Student: What is the target, and how does the starting design sit on it?

The target, an ADYC domain-containing protein from Reyranella sp.: MWLHTLEMQKADGSWENFCLSGPDGRRQAFPLESGSSGLELSCTGGAIAKCVRYGYHRWSDAAAGISSARLHAACVRMVRGDYGGANEPWTKNGMRIDVYDDGGVQKPENAPQDVFEAGWSPDGAVCVHHVRVKENVTLAELEMRYPKLAGRTGAVCTEEFARANGAILYNRSGL

The starting antibody Fv: VH: QVQLKQSGPGLVQPSQSLSITCTVSGFSLTDYFVHWVRQSPGKGLEWLGVIDRKGFTYYNTPFTSRLSINKDNSKSQVFFKMNSLQSNDTAIYYCARSDSDQPSPLDYWGQGTLVTVSA VL: DILLTQSPVILSVSPGERVSFSCRASQSIIDRLHWYQQRTNGSPRLLIKYATTLEDGIPSRFSGSGSGTDFTLSINSVESEDIADYYCQQTFGALSTFGAGTKLELK

Tutor: The structures and binding effects here are all computed, not measured. HC and LC mark the binder's heavy and light chains, each numbered sequentially rather than by an antibody scheme.

The Fv covers a short target helix and its flanking loops. HC Arg53 and LC Arg32 form salt bridges with target Glu141 and Glu143, respectively. HC Phe33, HC Tyr58 and LC Ala94 gather around target Met144, while LC Ile30 and LC Phe92 rest against the loop at target Gly151.

Student: What happens with glutamate in place of HC Ser98?

Tutor: The serine has no steady target contact. The variant is predicted to bind far worse than the starting design, our baseline, and cannot be placed reliably. Added negative charge may be unwelcome facing a helix with two glutamates.

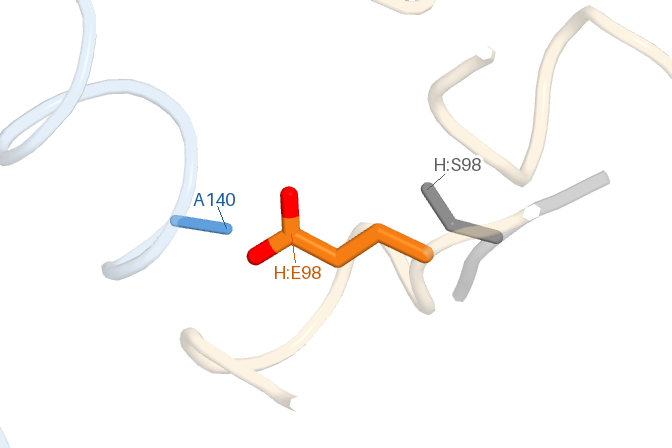
Glutamate (orange) in place of HC Ser98 (gray), with target Ala140 (blue). Only one of the repeated predictions is pictured each time, with dashes for its possible hydrogen bonds; the text goes by what most predictions agree on, which may be fewer bonds.

Student: And isoleucine in place of HC Arg53?

Tutor: The arginine pairs with target Glu141. This variant underperforms badly in silico, with no dependable pose. Isoleucine is shorter and uncharged, so losing the salt bridge is the likely cost.

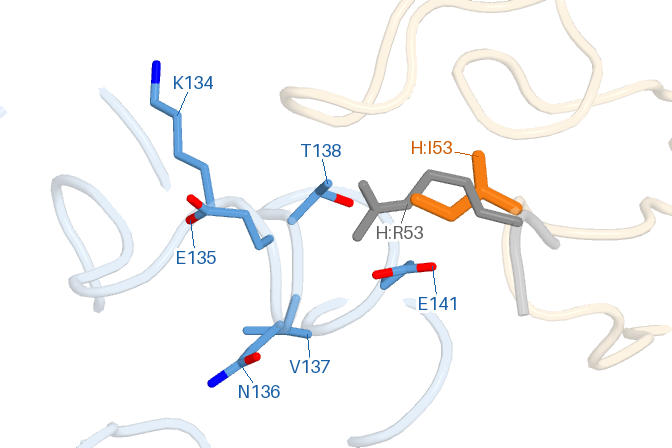
Isoleucine in place of HC Arg53, with target Lys134 through Thr138 and Glu141.

Student: What about lysine in place of HC Arg53, with glutamate in place of LC Arg32?

Tutor: These arginines bridge to target Glu141 and Glu143. The pair is computed to be highly unfavorable, and the pose is uncertain. Lysine keeps its charge, whereas glutamate would face another acid. That makes repulsion plausible, though neither edit is isolated.

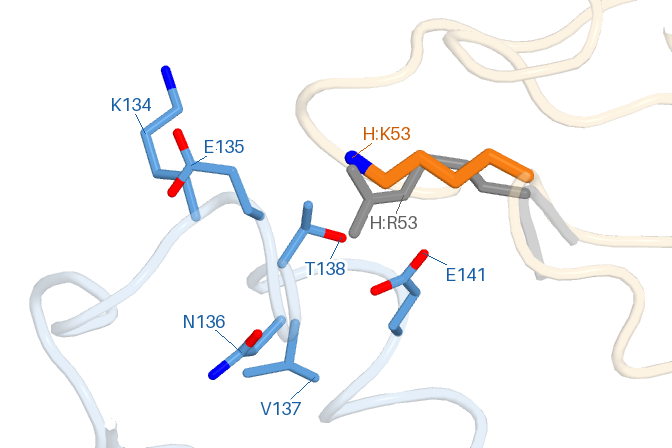
Lysine in place of HC Arg53, overlaid on the baseline pose, with target Lys134 through Thr138 and Glu141.

Student: How about tyrosine in place of HC Ser100 and isoleucine in place of LC Ala94?

Tutor: The serine's backbone hydrogen-bonds to target Thr138, and the alanine touches target Met144. Predicted binding is much worse, and no clear arrangement emerges. Both edits add bulk, so either could crowd the interface.

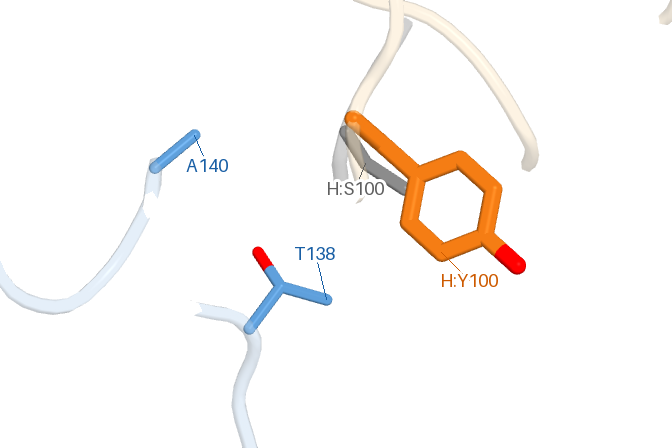
Tyrosine in place of HC Ser100, with target Thr138 and Ala140.

Student: And tyrosine in place of HC Pro103?

Tutor: The proline lies against target Ala140 and Glu143. In silico the variant greatly underperforms the baseline, leaving no trustworthy contacts to read. Proline's compact, rigid ring may shape the loop to fit the helix in a way tyrosine cannot.

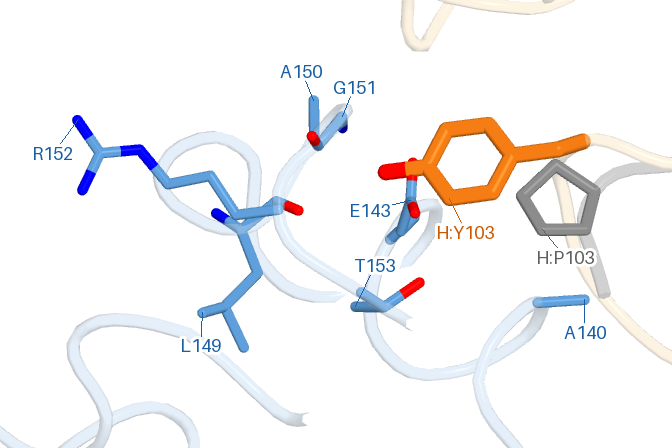
Tyrosine in place of HC Pro103, overlaid on the baseline pose, with target Ala140, Glu143 and Leu149 through Thr153.

Student: What does leucine in place of LC Phe92 do?

Tutor: The phenylalanine rests on target Ala150 and Gly151. This variant is predicted to bind better and becomes the baseline. Leucine keeps the Ala150 contact. A smaller hydrophobic side chain may sit more comfortably against this loop, though the contacts alone do not explain the gain.

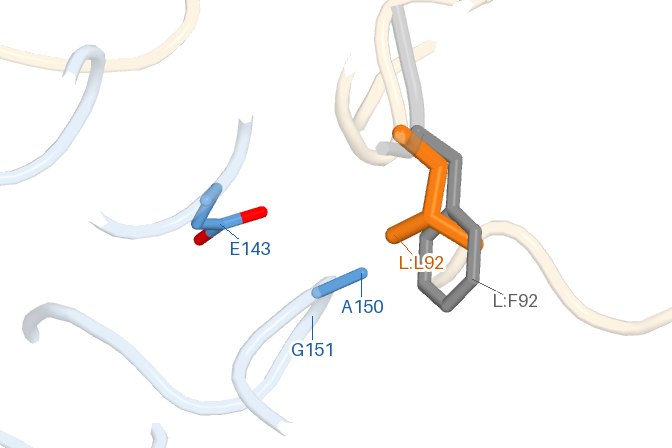
Leucine in place of LC Phe92, with target Glu143, Ala150 and Gly151.

Student: On this baseline, what about glutamate in place of HC Ser98?

Tutor: The serine still has no regular partner on the target. Again the edit is computed to be strongly unfavorable. This time a pose is available: the glutamate grazes target Ala140, and HC Pro103 gains contact with target Leu139. A charge at the interface with nothing to pair with may be the burden.

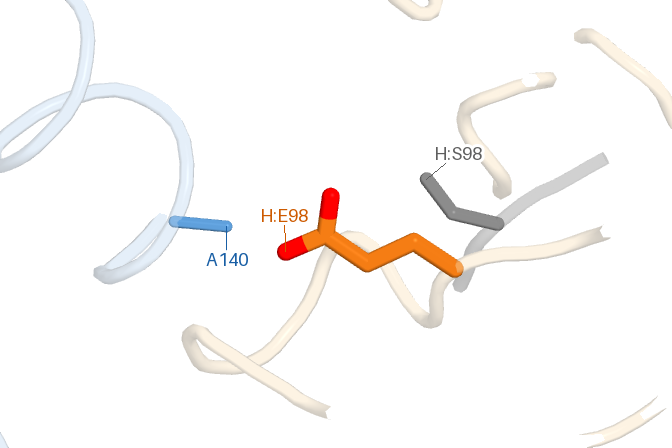
Glutamate in place of HC Ser98, with target Ala140.

Student: And alanine in place of LC Arg32, with tyrosine in place of LC Leu92?

Tutor: In the baseline, the arginine bridges to target Glu143 and hydrogen-bonds to the backbone of target Thr153, while the leucine touches target Ala150. The variant is predicted to bind far worse and has no settled pose. Alanine can make neither polar interaction, and tyrosine restores aromatic bulk, so both could contribute.

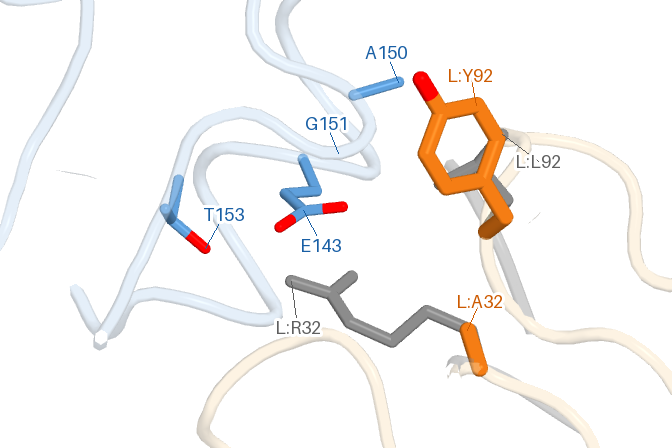
Alanine in place of LC Arg32 and tyrosine in place of LC Leu92, overlaid on the baseline pose, with target Glu143, Ala150, Gly151 and Thr153.

Student: What about histidine in place of HC Phe33 and serine in place of HC Asp101?

Tutor: The phenylalanine contacts target Ala140, Glu141 and Met144, and the aspartate shares a backbone-to-backbone hydrogen bond with target Leu139. Predicted binding is about the same, so the baseline stays.

Histidine touches and hydrogen-bonds to Glu141 but gives up the other packing. Serine keeps the backbone bond, which needs no particular side chain. HC Pro103 gains contact with Leu139, while HC Lys54 loses its bond to the backbone of target Asn136. These changes may cancel.

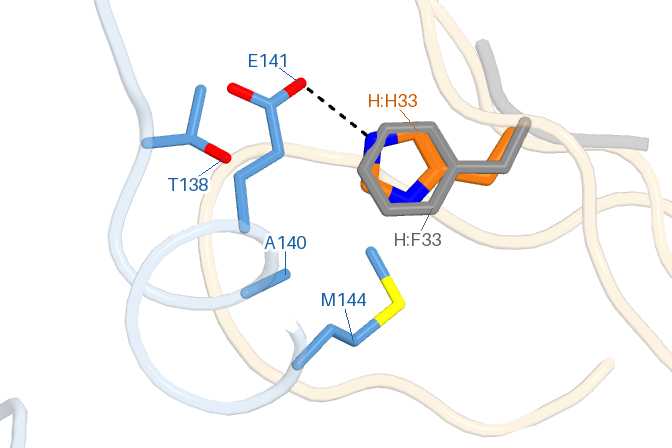
Histidine in place of HC Phe33, with target Thr138, Ala140, Glu141 and Met144.

Student: And glutamine in place of LC Arg32?

Tutor: That arginine holds target Glu143 and the Thr153 backbone. This single edit underperforms severely in silico, with no reliable placement. Glutamine can hydrogen-bond but is shorter and neutral, suggesting that charge, reach or both matter here.

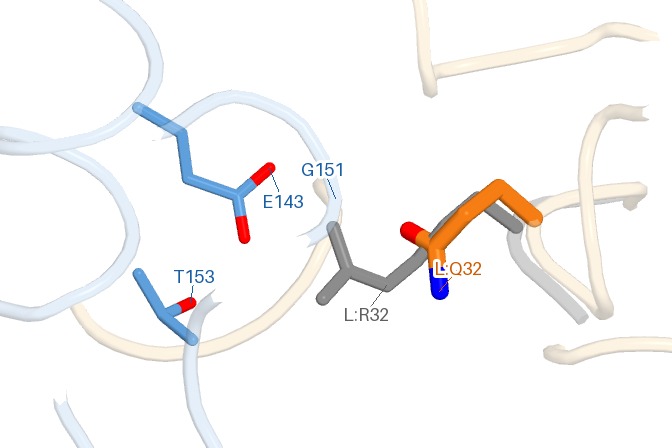
Glutamine in place of LC Arg32, overlaid on the baseline pose, with target Glu143, Gly151 and Thr153.

Student: How about serine in place of HC Asp52 and arginine in place of LC Gly93?

Tutor: The aspartate sits near the like charge of target Glu141, and the glycine brushes target Glu143, Met144 and Ala150. The combination is computed to be very unfavorable, and its pose is unresolved. Serine should ease the repulsion, so arginine crowding the glycine's space is a reasonable but unproven explanation.

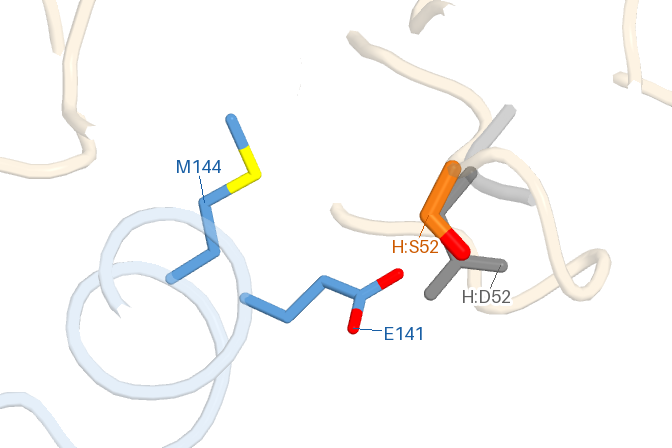
Serine in place of HC Asp52, with target Glu141 and Met144.

Student: And leucine in place of HC Asp52, with valine in place of HC Tyr58?

Tutor: The aspartate still faces target Glu141, and the tyrosine leans on target Met144. The variant outperforms the baseline in silico, and both edits carry forward. Leucine packs against Glu141 and Met144, and valine keeps the Met144 contact.

Trading repulsion for nonpolar packing probably helps, although the credit belongs to the pair. The gain comes despite HC Phe33 losing Met144, and HC Asp101 and LC Arg32 losing their hydrogen bonds to the target backbone.

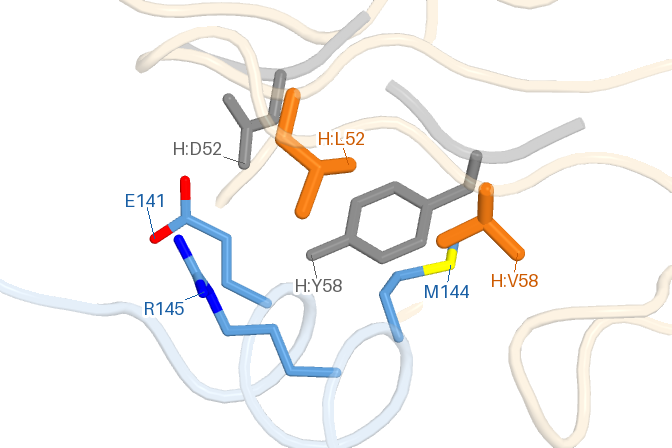
Leucine in place of HC Asp52 and valine in place of HC Tyr58, with target Glu141, Met144 and Arg145.

Student: What about lysine in place of HC Phe56 and phenylalanine in place of LC Leu92?

Tutor: HC Phe56 lies along target Arg145, and LC Leu92 now touches target Gly151. The variant is predicted to bind much worse. Lysine still contacts Arg145, the new phenylalanine covers target Ala150 and Gly151, and HC Val58 loses target Met144. Lysine beside arginine may be repulsive, and phenylalanine reverses an earlier gain, but their shares cannot be separated.

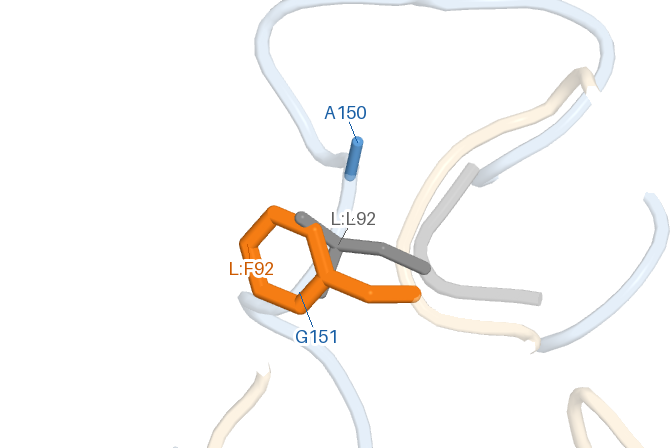
Phenylalanine in place of LC Leu92, with target Ala150 and Gly151.

Student: And asparagine in place of LC Asp31?

Tutor: The aspartate makes no lasting target contact. Computed binding is essentially unchanged, and the edit is not kept. Asparagine does not engage the target either, which probably explains the indifference. Elsewhere, HC Phe33 regains target Met144, HC Val58 loses it, and LC Leu92 loses target Gly151.

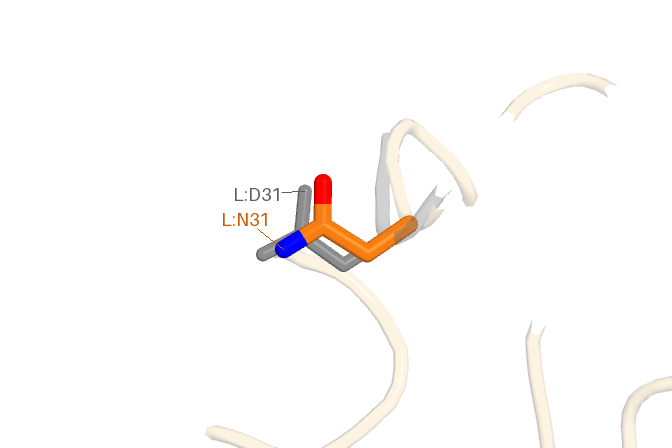
Asparagine in place of LC Asp31, with no target residue near enough to draw.

Student: Which design is best overall?

Tutor: The one with leucine in place of LC Phe92, leucine in place of HC Asp52 and valine in place of HC Tyr58. It is predicted to bind far better than the start, and its interface is modelled with confidence.

Its sequence: VH: QVQLKQSGPGLVQPSQSLSITCTVSGFSLTDYFVHWVRQSPGKGLEWLGVILRKGFTVYNTPFTSRLSINKDNSKSQVFFKMNSLQSNDTAIYYCARSDSDQPSPLDYWGQGTLVTVSA VL: DILLTQSPVILSVSPGERVSFSCRASQSIIDRLHWYQQRTNGSPRLLIKYATTLEDGIPSRFSGSGSGTDFTLSINSVESEDIADYYCQQTLGALSTFGAGTKLELK

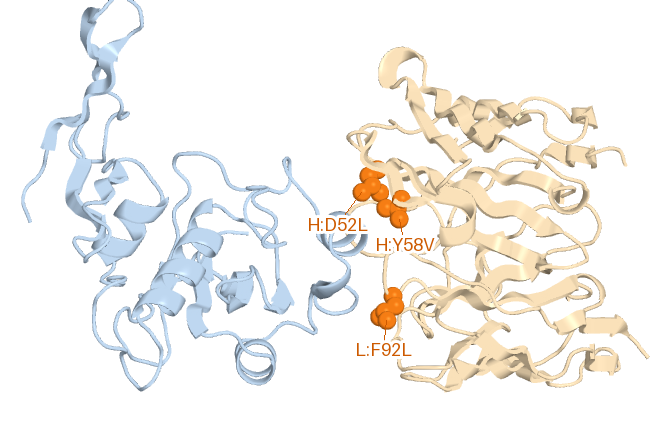
The final complex, with the target pale blue, the binder pale orange and the side chains that differ from the start as orange spheres.

Student: So what does this target want from a binder?

Tutor: The predictions favor arginines at HC 53 and LC 32, paired with target Glu141 and Glu143. They favor nonpolar packing along the helix: HC Leu52, HC Val58 and LC Ala94 around target Met144, HC Pro103 against target Ala140, and HC Phe56 along target Arg145. Leucine suits LC 92 better than phenylalanine, while HC 33 appears to accept phenylalanine or histidine.

They argue against removing either arginine, putting glutamate at HC 98 or putting tyrosine at HC 103. Less certainly, since the edits come in pairs, they discourage an acid at HC 52, lysine at HC 56, and extra bulk at HC 100, LC 93 or LC 94.